The target is a DUF2200 domain-containing protein from Bacilli, and the sequence used here may be a single domain of it. Its site is a patch of helices bordered by the N-terminal segment and a loop, with hydrophobic side chains lying close to charged ones. The binder is a nanobody (VHH).

Target sequence: MSTHRIYDMTFKSIYNAYVNKVTRKDCSTEELDEILRWMGSYTEEDFQNVLNNEEMTMREFFENNDHLNPSRLEVTGTICGVKIAELEDPLMKDIRIMDKIVDELARGKAIEKIKR

Starting nanobody: QVQLVESGGGLVQPGGSLRLSCAASGFTFSNYNMYWVRQPPGKGLEWVSGIYTFAGAKIYADSVEGRFTIIRDNDKKMVYLQMTSLKTEDTAVYYCAKGLNPDGSDGYDYEGQGTQVTVSS

Backbone model:
Amino acid sequence: MSTHRIYDMTFKSIYNAYVNKVTRKDCSTEELDEILRWMGSYTEEDFQNVLNNEEMTMREFFENNDHLNPSRLEVTGTICGVKIAELEDPLMKDIRIMDKIVDELARGKAIEKIKR
Amino acid sequence: QVQLVESGGGLVQPGGSLRLSCAASGFTFSNYNMYWVRQPPGKGLEWVSGIYTFAGAKIYADSVEGRFTIIRDNDKKMVYLQMTSLKTEDTAVYYCAKGLNPDGSDGYDYEGQGTQVTVSS
């Protein structure tokens, strides 16, 4: 069994890093929230509840969501040298899918193309 | 050939500070997680800290959190460990380690000879 310390980091800490990344590229937090809501199939209210839970781990964020958007699995390509399609661990794959769509937003990809 | 060269160790009093350096070569540095691990006298290796490609996340063992800071410089292919508030139990040989794969797993290899940190009054 592989161990991944990333799984125990809080979602809020990762979200804050993403806010910094996208706002430096003149994207808004509203745009960031939109792609994250798409990925997780969240309403605005449910996503705000997630953001207010400052203890939710990365593992919990993905594994406690029974409604992850199936279209997220169409996200492919490479992020930081990792080919997403080659990942076998579902949790690591979902984490990298999230990382990829945030990177696409920061690079100026149109939201309608990010949301597969 | 992967090479990791540690430096910056030394003898320091409790409460003191040191900054360890690791020069990396032989691989695409920015694609891999990097770690510090240490071997206290007469003990096995223990993981100290990691800096991850994912989100630039920094993670620390409980025993060093708040006292140590891991730093990565992709342009210079350097990893640093800034240590403060050092304790005698921090005495160890410190090794820089490279993640095995870009896939984010916590597996690692260390290749260097390490750098000795000795904390004593």
């Amino acid at each position: 069994m592989s161990t991944h310390r990333i799984y125990d980091m809080t979602f809020k800490s990762i979200y804050n890093a993403y806010v910094n990344k996208v706002t430096r590229k003149d994207c808004s937090t509203e745009e960031l929230d939109e792609i994250l809501r798409w990925m997780g199939s969240y309403t605005e209210e449910d996503f705000q509840n997630v953001l207010n839970n400052e203890e939710m781990t990365m593992r919990e964020f993905f594994e406690n969501n029974d409604h992850l958007n199936p279209s997220r699995l169409e996200v492919t390509g490479t992020i930081c040298g990792v080919k997403i399609a080659e990942l076998e661990d579902p949790l690591m794959k979902d984490i990298r899918i999230m990382d990829k769509i945030v990177d696409e937003l920061a690079r100026g990809k149109a939201i309608e193309k990010i949301k597969r | 050939q992967v090479q990791l060269v540690e430096s910056g160790g030394g003898l320091v009093q409790p409460g003191g500070s040191l900054r360890l350096s690791c020069a990396a070569s032989g691989f695409t540095f920015s694609n891999y997680n990097m770690y510090w691990v240490r071997q206290p006298p007469g003990k096995g290796l223990e993981w100290v800290s990691g800096i991850y490609t994912f989100a630039g996340a920094k993670i620390y063992a409980d025993s060093v959190e708040g006292r140590f800071t891991i730093i990565r410089d992709n342009d210079k292919k350097m990893v640093y460990l800034q240590m403060t508030s050092l304790k005698t139990e921090d005495t160890a040989v410190y090794y820089c380690a490279k993640g095995l794969n870009p896939d984010g797993s916590d597996g690692y290899d260390y290749e260097g000879q390490g750098t000795q940190v000795t904390v004593s009054s």

All structures and binding effects here are model predictions, and experiments might show something different. Residues are numbered sequentially along each chain, without an antibody numbering scheme.

In the starting design, the binder's CDR2 region supplies most of the nonpolar contact, with Phe54 lying among the target's Ile6, Ile14, Met58, Ile95 and Asp99. From CDR3, Pro102 reaches target Gly81 and Arg96, while Asp106 meets the N-terminal segment. Binder Asn31 rests on target Cys80, and framework Trp47 on target Arg5. Each round applies one or more swaps to the running best, which at first is this design.

Round 1 combines Ala57Trp with Pro102Glu, and the variant underperforms the start in silico. Ala57 sits against target Met9, while Pro102 touches target Gly81 and hydrogen-bonds through its backbone to Arg96. The variant has no reliable predicted pose. A bulky indole may crowd the first position, or losing proline may loosen CDR3, but the two effects cannot be separated.

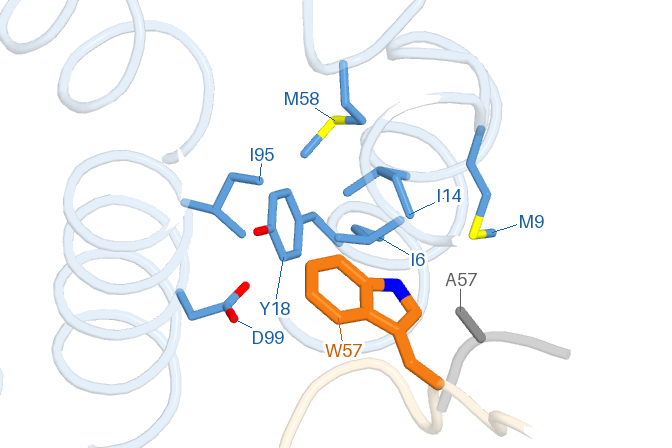
Ala57Trp is shown near target Ile6, Met9 and Ile14, with the old side chain in gray, the new one in orange and target residues in blue. The close-ups each come from a single predicted structure, whose polar contacts are dashed; the text counts only contacts that most of the models share.

Round 2 makes Phe54Tyr and Ala57Ile, a pair that is inferior by the score. Tyrosine brings a hydroxyl into the largely hydrophobic surroundings of Phe54, and isoleucine adds branched bulk beside target Met9. Either could be the problem, since the variant cannot be placed on the target with confidence.

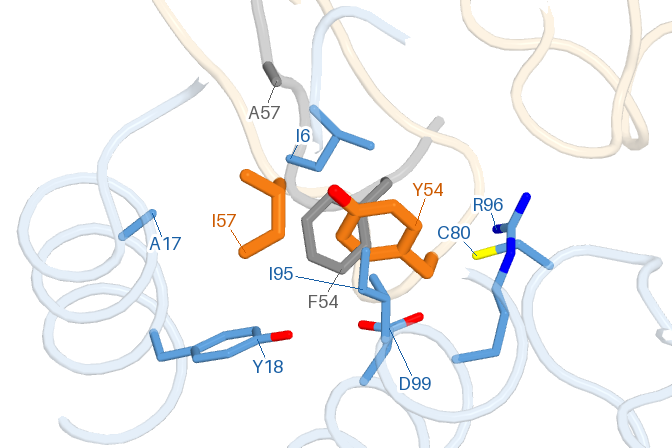
Phe54Tyr and Ala57Ile are shown with target Ile6, Tyr18, Ile95 and Asp99.

In round 3, Ala57Met and Asp106Gln together underperform in silico. In the running best, Asp106 forms a salt bridge with target Arg5, hydrogen-bonds to the backbone of His4 and Arg5, and pairs its own backbone with that of Thr3. Glutamine is longer and neutral, so it cannot keep the salt bridge, though the larger residue at 57 may also matter. No dependable pose emerges.

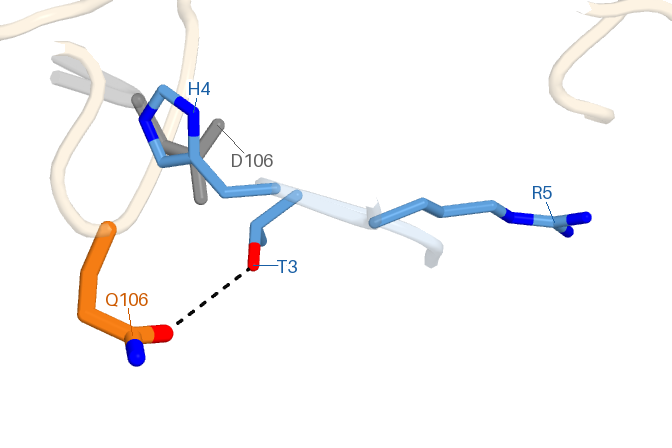
Asp106Gln appears beside target Thr3, His4 and Arg5.

Round 4 tests Ile59Glu alone, and by the score it is inferior to the running best. Ile59, on the strand leaving CDR2, lies against target Arg5 and Met9. An acid might seem a natural partner for arginine, but the variant's placement is uncertain. The likely reading is that this position serves as a nonpolar surface for the methionine and the arginine's aliphatic stem.

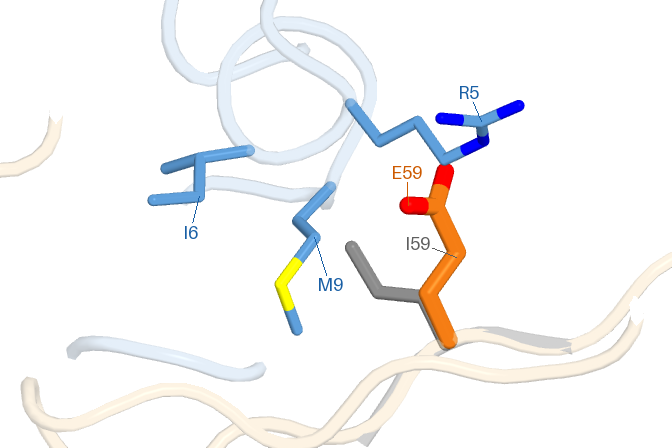
Ile59Glu is laid onto the earlier design's pose, near target Arg5, Ile6 and Met9.

Round 5 pairs Thr53Trp with Ala55Tyr, and the result underperforms in silico. These small CDR2 residues flank Phe54, with Thr53 touching target Cys80 and Ala55 touching target Ile14. Two added aromatic side chains may be more than the space can hold, although there is no trustworthy pose in which to check.

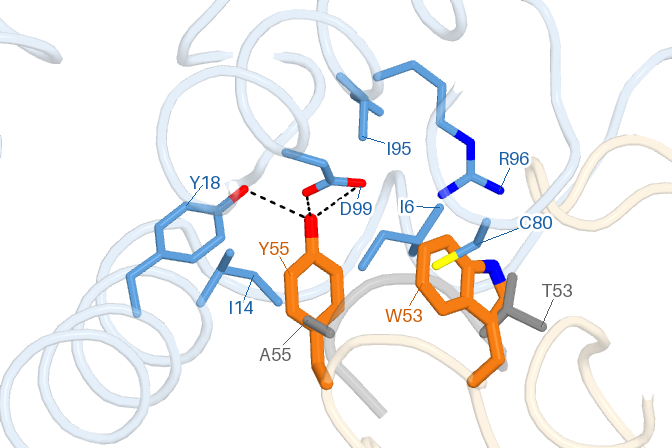
Thr53Trp and Ala55Tyr are drawn among target Ile14, Tyr18, Cys80 and Arg96.

Round 6 takes Thr53Trp by itself, which also proves inferior by the score. The threonine's contact with target Cys80 gives way to an unresolved binding arrangement. This swap is therefore harmful even without a change at 55, perhaps because an indole is too large to fit against the target loop.

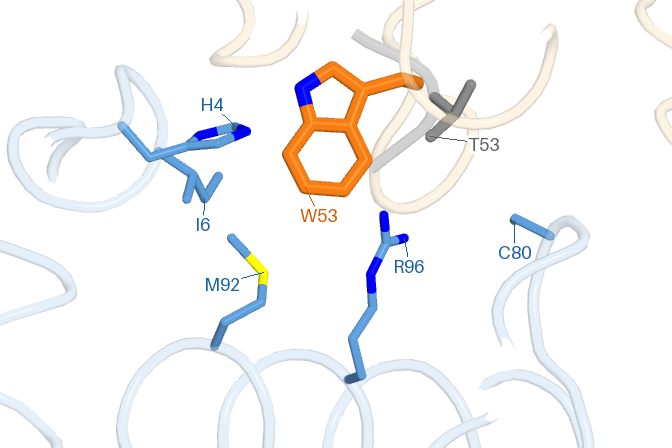
Thr53Trp is shown with target Cys80, Met92 and Arg96.

With Asp106Thr, round 7 underperforms the running best in silico. Threonine can form hydrogen bonds, but it has no charge to offer target Arg5 and no carboxylate to present to the backbone of His4 and Arg5. Losing those interactions plausibly explains why the prediction settles on no clear pose.

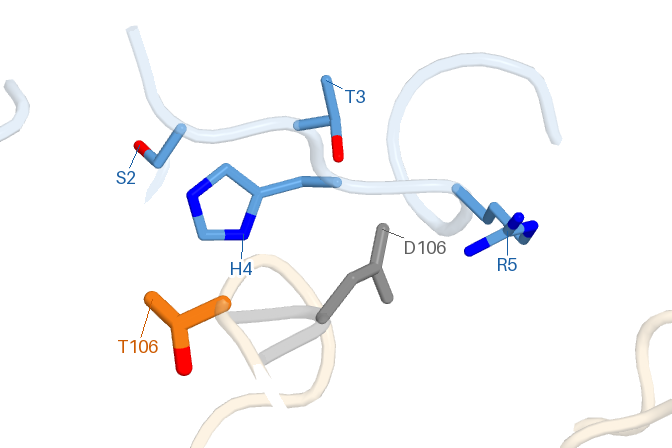
Asp106Thr is overlaid on the earlier pose beside target Ser2, Thr3, His4 and Arg5.

Round 8 introduces Ser105Leu in CDR3 and is inferior by the score. Ser105 only grazes target Thr3 and His4, and the leucine variant cannot be positioned reliably, so the contacts explain little. A small polar residue may simply suit this part of the loop better.

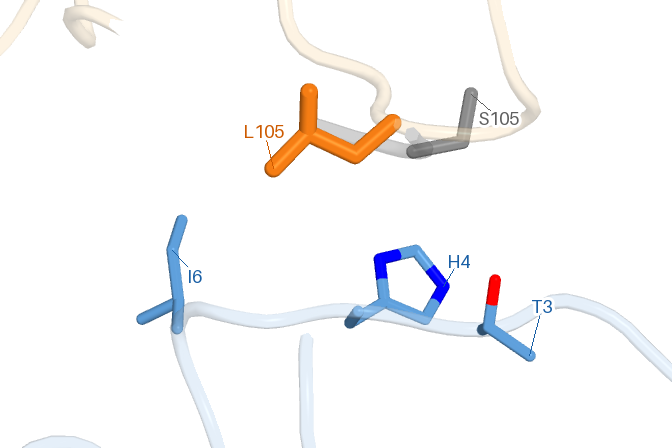
Ser105Leu is superimposed on the earlier pose near target Thr3, His4 and Ile6.

The swap in round 9 is Asp106Asn, and it underperforms in silico. Asparagine nearly matches aspartate in size and shape, yet it removes the charge facing target Arg5 and replaces an accepting oxygen with a donating amide nitrogen. Again the pose is uncertain. Together with the threonine result, this suggests that the carboxylate itself is what matters.

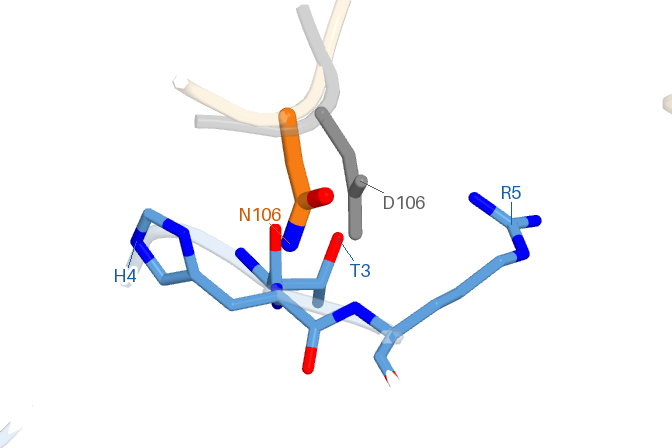
Asp106Asn is laid onto the earlier pose with target Thr3, His4 and Arg5.

Round 10 tries Ala55Trp, giving a design inferior by the score. The alanine's methyl group meets target Ile14, whereas the tryptophan variant has no well-defined placement. As with the tyrosine in round 5, limited room against the target helix is a reasonable inference.

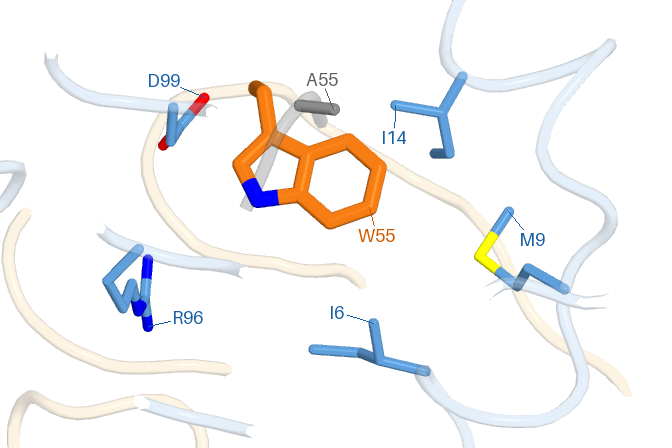
Ala55Trp is overlaid on the earlier pose among target Ile6, Met9 and Ile14.

Round 11 brings Tyr52Phe and Phe54Asn, which jointly underperform in silico. Tyr52 leans on target Ile6, and phenylalanine keeps its ring while dropping the hydroxyl. Asparagine at 54 is the larger chemical change, putting a short polar group where a ring meets the target's isoleucines. That makes it the likelier cause, but neither swap is isolated and the new contacts are unknown.

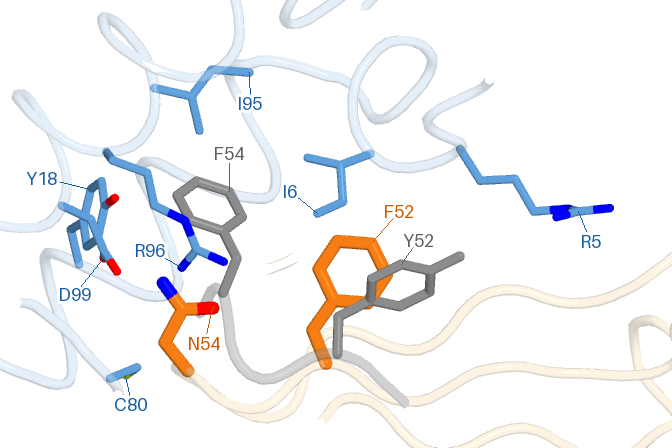
Tyr52Phe and Phe54Asn are placed on the earlier pose near target Ile6, Tyr18, Ile95 and Asp99.

In round 12, the combination of Asp103Tyr and Gly104Ser is inferior by the score. Both original CDR3 residues lie at the fringe of the interface, Asp103 brushing target Val82, Met92 and Arg96, and Gly104 brushing His4, Met92 and Arg96. The variant yields no credible pose. Such light contacts do not account for the result, though the loop may depend on glycine's backbone freedom.

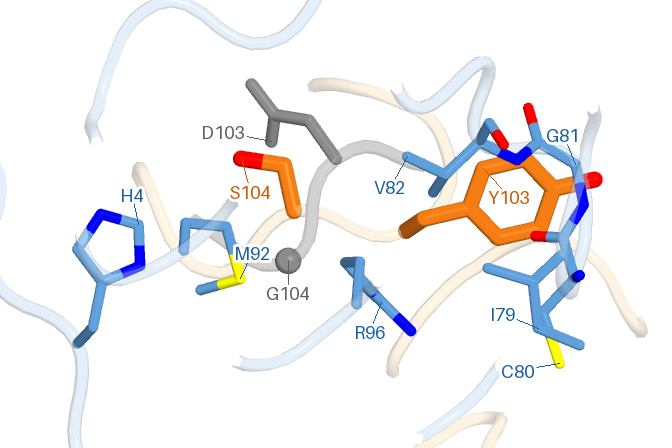
Asp103Tyr and Gly104Ser are laid onto the earlier pose with target His4, Val82, Met92 and Arg96.

Round 13 applies Ile59Gln and Asp106Gln, and this variant underperforms in silico. One swap puts a polar group at the contact with target Arg5 and Met9, and the other removes the charge that pairs with Arg5. The prediction gives no firm placement, consistent with the single swaps already tried at both positions.

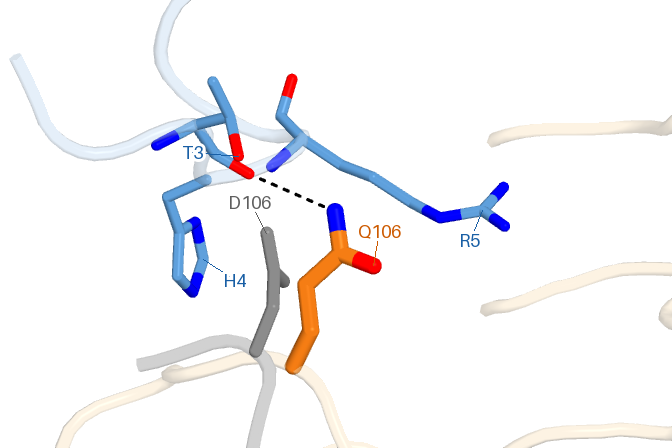
Asp106Gln is drawn next to target Thr3, His4 and Arg5.

Tyr52Ser and Asp103Gln make up round 14, which by the score is inferior. Serine lacks the ring that covers target Ile6, while glutamine neutralizes a residue with only marginal target contact. The missing ring seems the more probable cost, but a double swap with an uncertain pose cannot establish that.

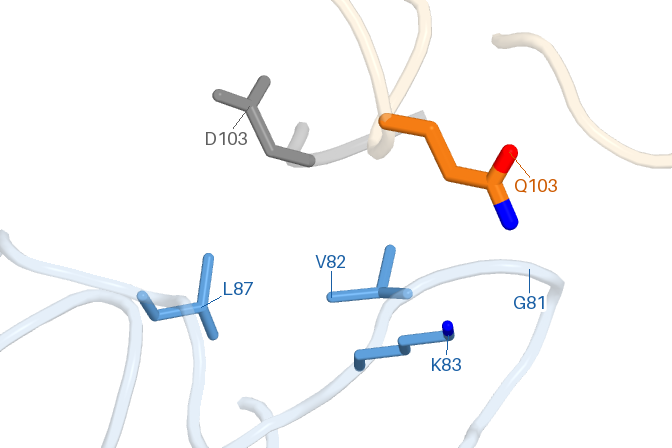
Asp103Gln is superimposed on the earlier pose near target Gly81, Val82, Lys83 and Leu87.

Round 15 couples Asp103Phe with Gly104Leu and underperforms in silico, leaving the start as the running best. Larger hydrophobic side chains could in principle build on the faint contacts with target Val82 and Met92, but no reliable complex is predicted. Replacing the glycine may again disturb the loop.

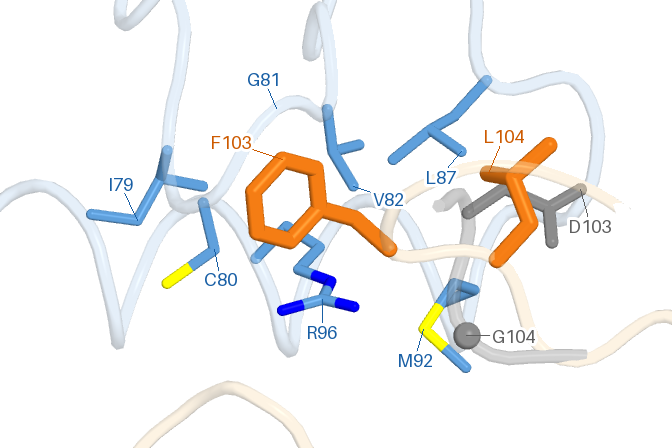
Asp103Phe and Gly104Leu are overlaid on the earlier pose with target Val82, Leu87, Met92 and Arg96.

Round 16 makes the single swap Phe54Ile, which outperforms the start in silico by a wide margin. Isoleucine keeps the contacts with target Ile6 and Ile95, gives up Ile14, Met58 and Asp99, and now meets Met92 and Arg96. Next door, binder Thr53 gains a hydrogen bond to target Arg96. A compact, branched hydrophobe appears to let CDR2 seat better against this helix than a broad ring does. That reading also fits the earlier variants at 54, since tyrosine keeps the bulk and asparagine gives up the nonpolar character. Ile54 is carried forward in the new running best.

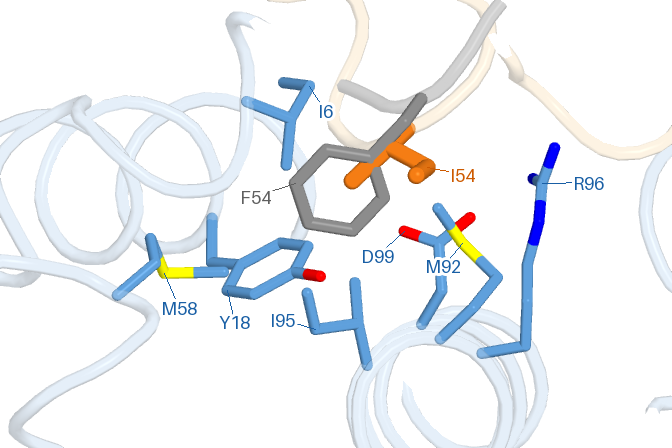
Phe54Ile is shown among target Ile6, Met58, Met92, Ile95 and Arg96.

Round 17 repeats Asp103Phe and Gly104Leu, now alongside Ile54, and the design is far inferior by the score. This time the new contacts can be read. Phe103 settles against target Val82 and Leu87, Leu104 only skims His4, and binder Asp106 loses its packing against target Thr3. The added hydrophobic contact may come at the price of a CDR3 shape that fits the N-terminal segment less well. Neither swap is kept.

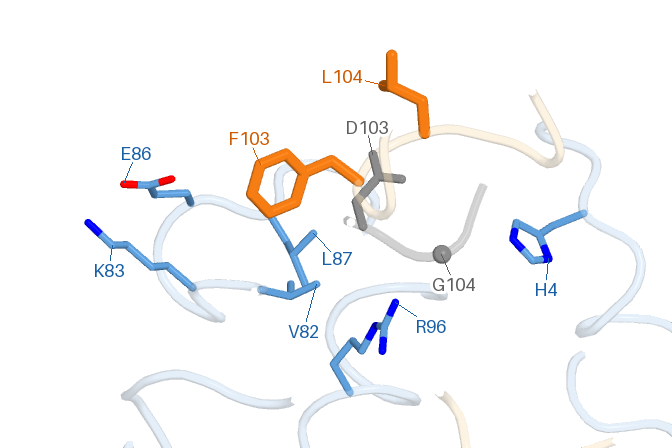
Asp103Phe and Gly104Leu appear with target His4, Val82, Leu87 and Arg96.

In round 18, Tyr52Asn underperforms the running best in silico by a large amount. The tyrosine lies against target Ile6, and with asparagine in its place the binder has no convincing pose. This single swap supports the suspicion from round 14 that a small polar side chain cannot stand in for the ring.

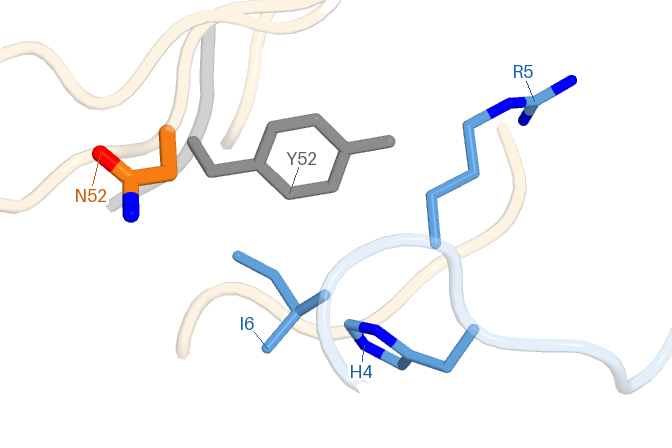
Tyr52Asn is laid onto the earlier pose beside target His4, Arg5 and Ile6.

Round 19 combines Leu100Lys and Gly107Glu in CDR3, and the pair is superior by the score. Neither original residue contacts the target consistently, and Lys100 does not either. Glu107, however, hydrogen-bonds to target Ser2, and binder Ser105 now rests against target His4. A longer contact with the N-terminal segment could explain the gain, though lysine may contribute through the loop's own conformation, so neither swap can take sole credit. Both are carried forward.

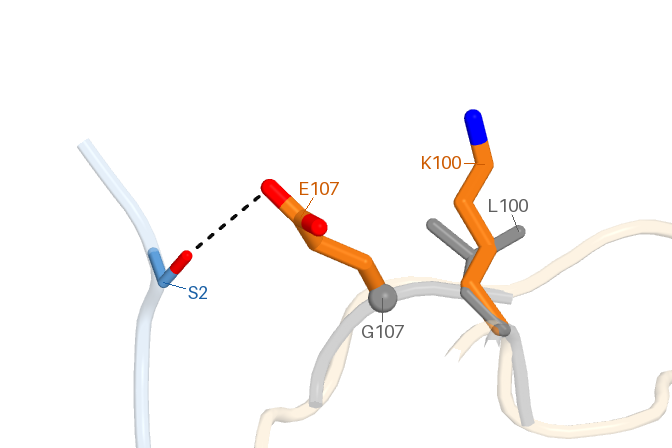
Gly107Glu and Leu100Lys are shown with target Ser2.

The best design overall carries Phe54Ile, Leu100Lys and Gly107Glu. It is far superior to the start by the score, and its interface is predicted with confidence.

Final nanobody: QVQLVESGGGLVQPGGSLRLSCAASGFTFSNYNMYWVRQPPGKGLEWVSGIYTIAGAKIYADSVEGRFTIIRDNDKKMVYLQMTSLKTEDTAVYYCAKGKNPDGSDEYDYEGQGTQVTVSS

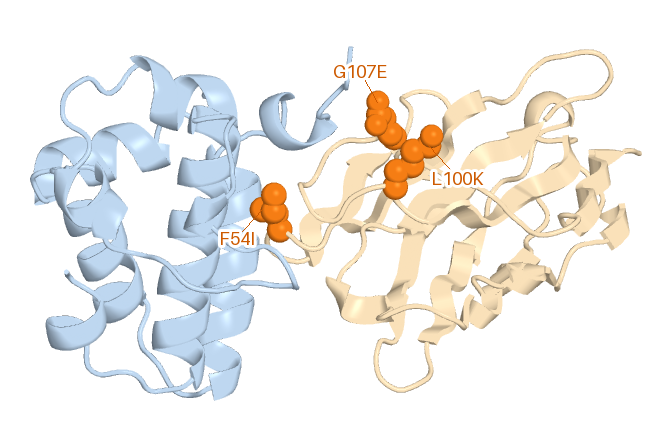
The whole final complex is shown with the target in pale blue, the binder in pale orange and the side chains that differ from the start as orange spheres.

Against this target, the predictions favor a closely fitted hydrophobic CDR2 region. Binder position 54 does best with a compact aliphatic side chain, isoleucine, against target Ile6, Met92, Ile95 and Arg96. Around it, the favored design keeps an aromatic ring at 52 for target Ile6 and a nonpolar residue at 59 for Arg5 and Met9. Small residues complete this surface: Thr53 touches target Cys80 and hydrogen-bonds to Arg96, Ala55 meets Ile14 and Tyr18 while its backbone bonds to Asp99, and Ala57 lies on Met9. Binder Asn31 and Trp47 add support at the target's Cys80–Gly81 loop and Arg5, respectively.

In CDR3, the predictions favor polar contacts along the target's N-terminal segment. These center on an aspartate at 106 for target Arg5 and the nearby backbone, flanked by Ser105 and by Glu107, which is tested only together with Lys100. Pro102 keeps its backbone bond to target Arg96. The swaps to avoid are a neutral residue at 106, tryptophan at 53 or 55, a small polar residue at 52, an acid at 59 and leucine at 105. Larger residues at 57, tyrosine or asparagine at 54, and replacements for Pro102, Asp103 or Gly104 also look unfavorable, although that evidence comes only from paired swaps.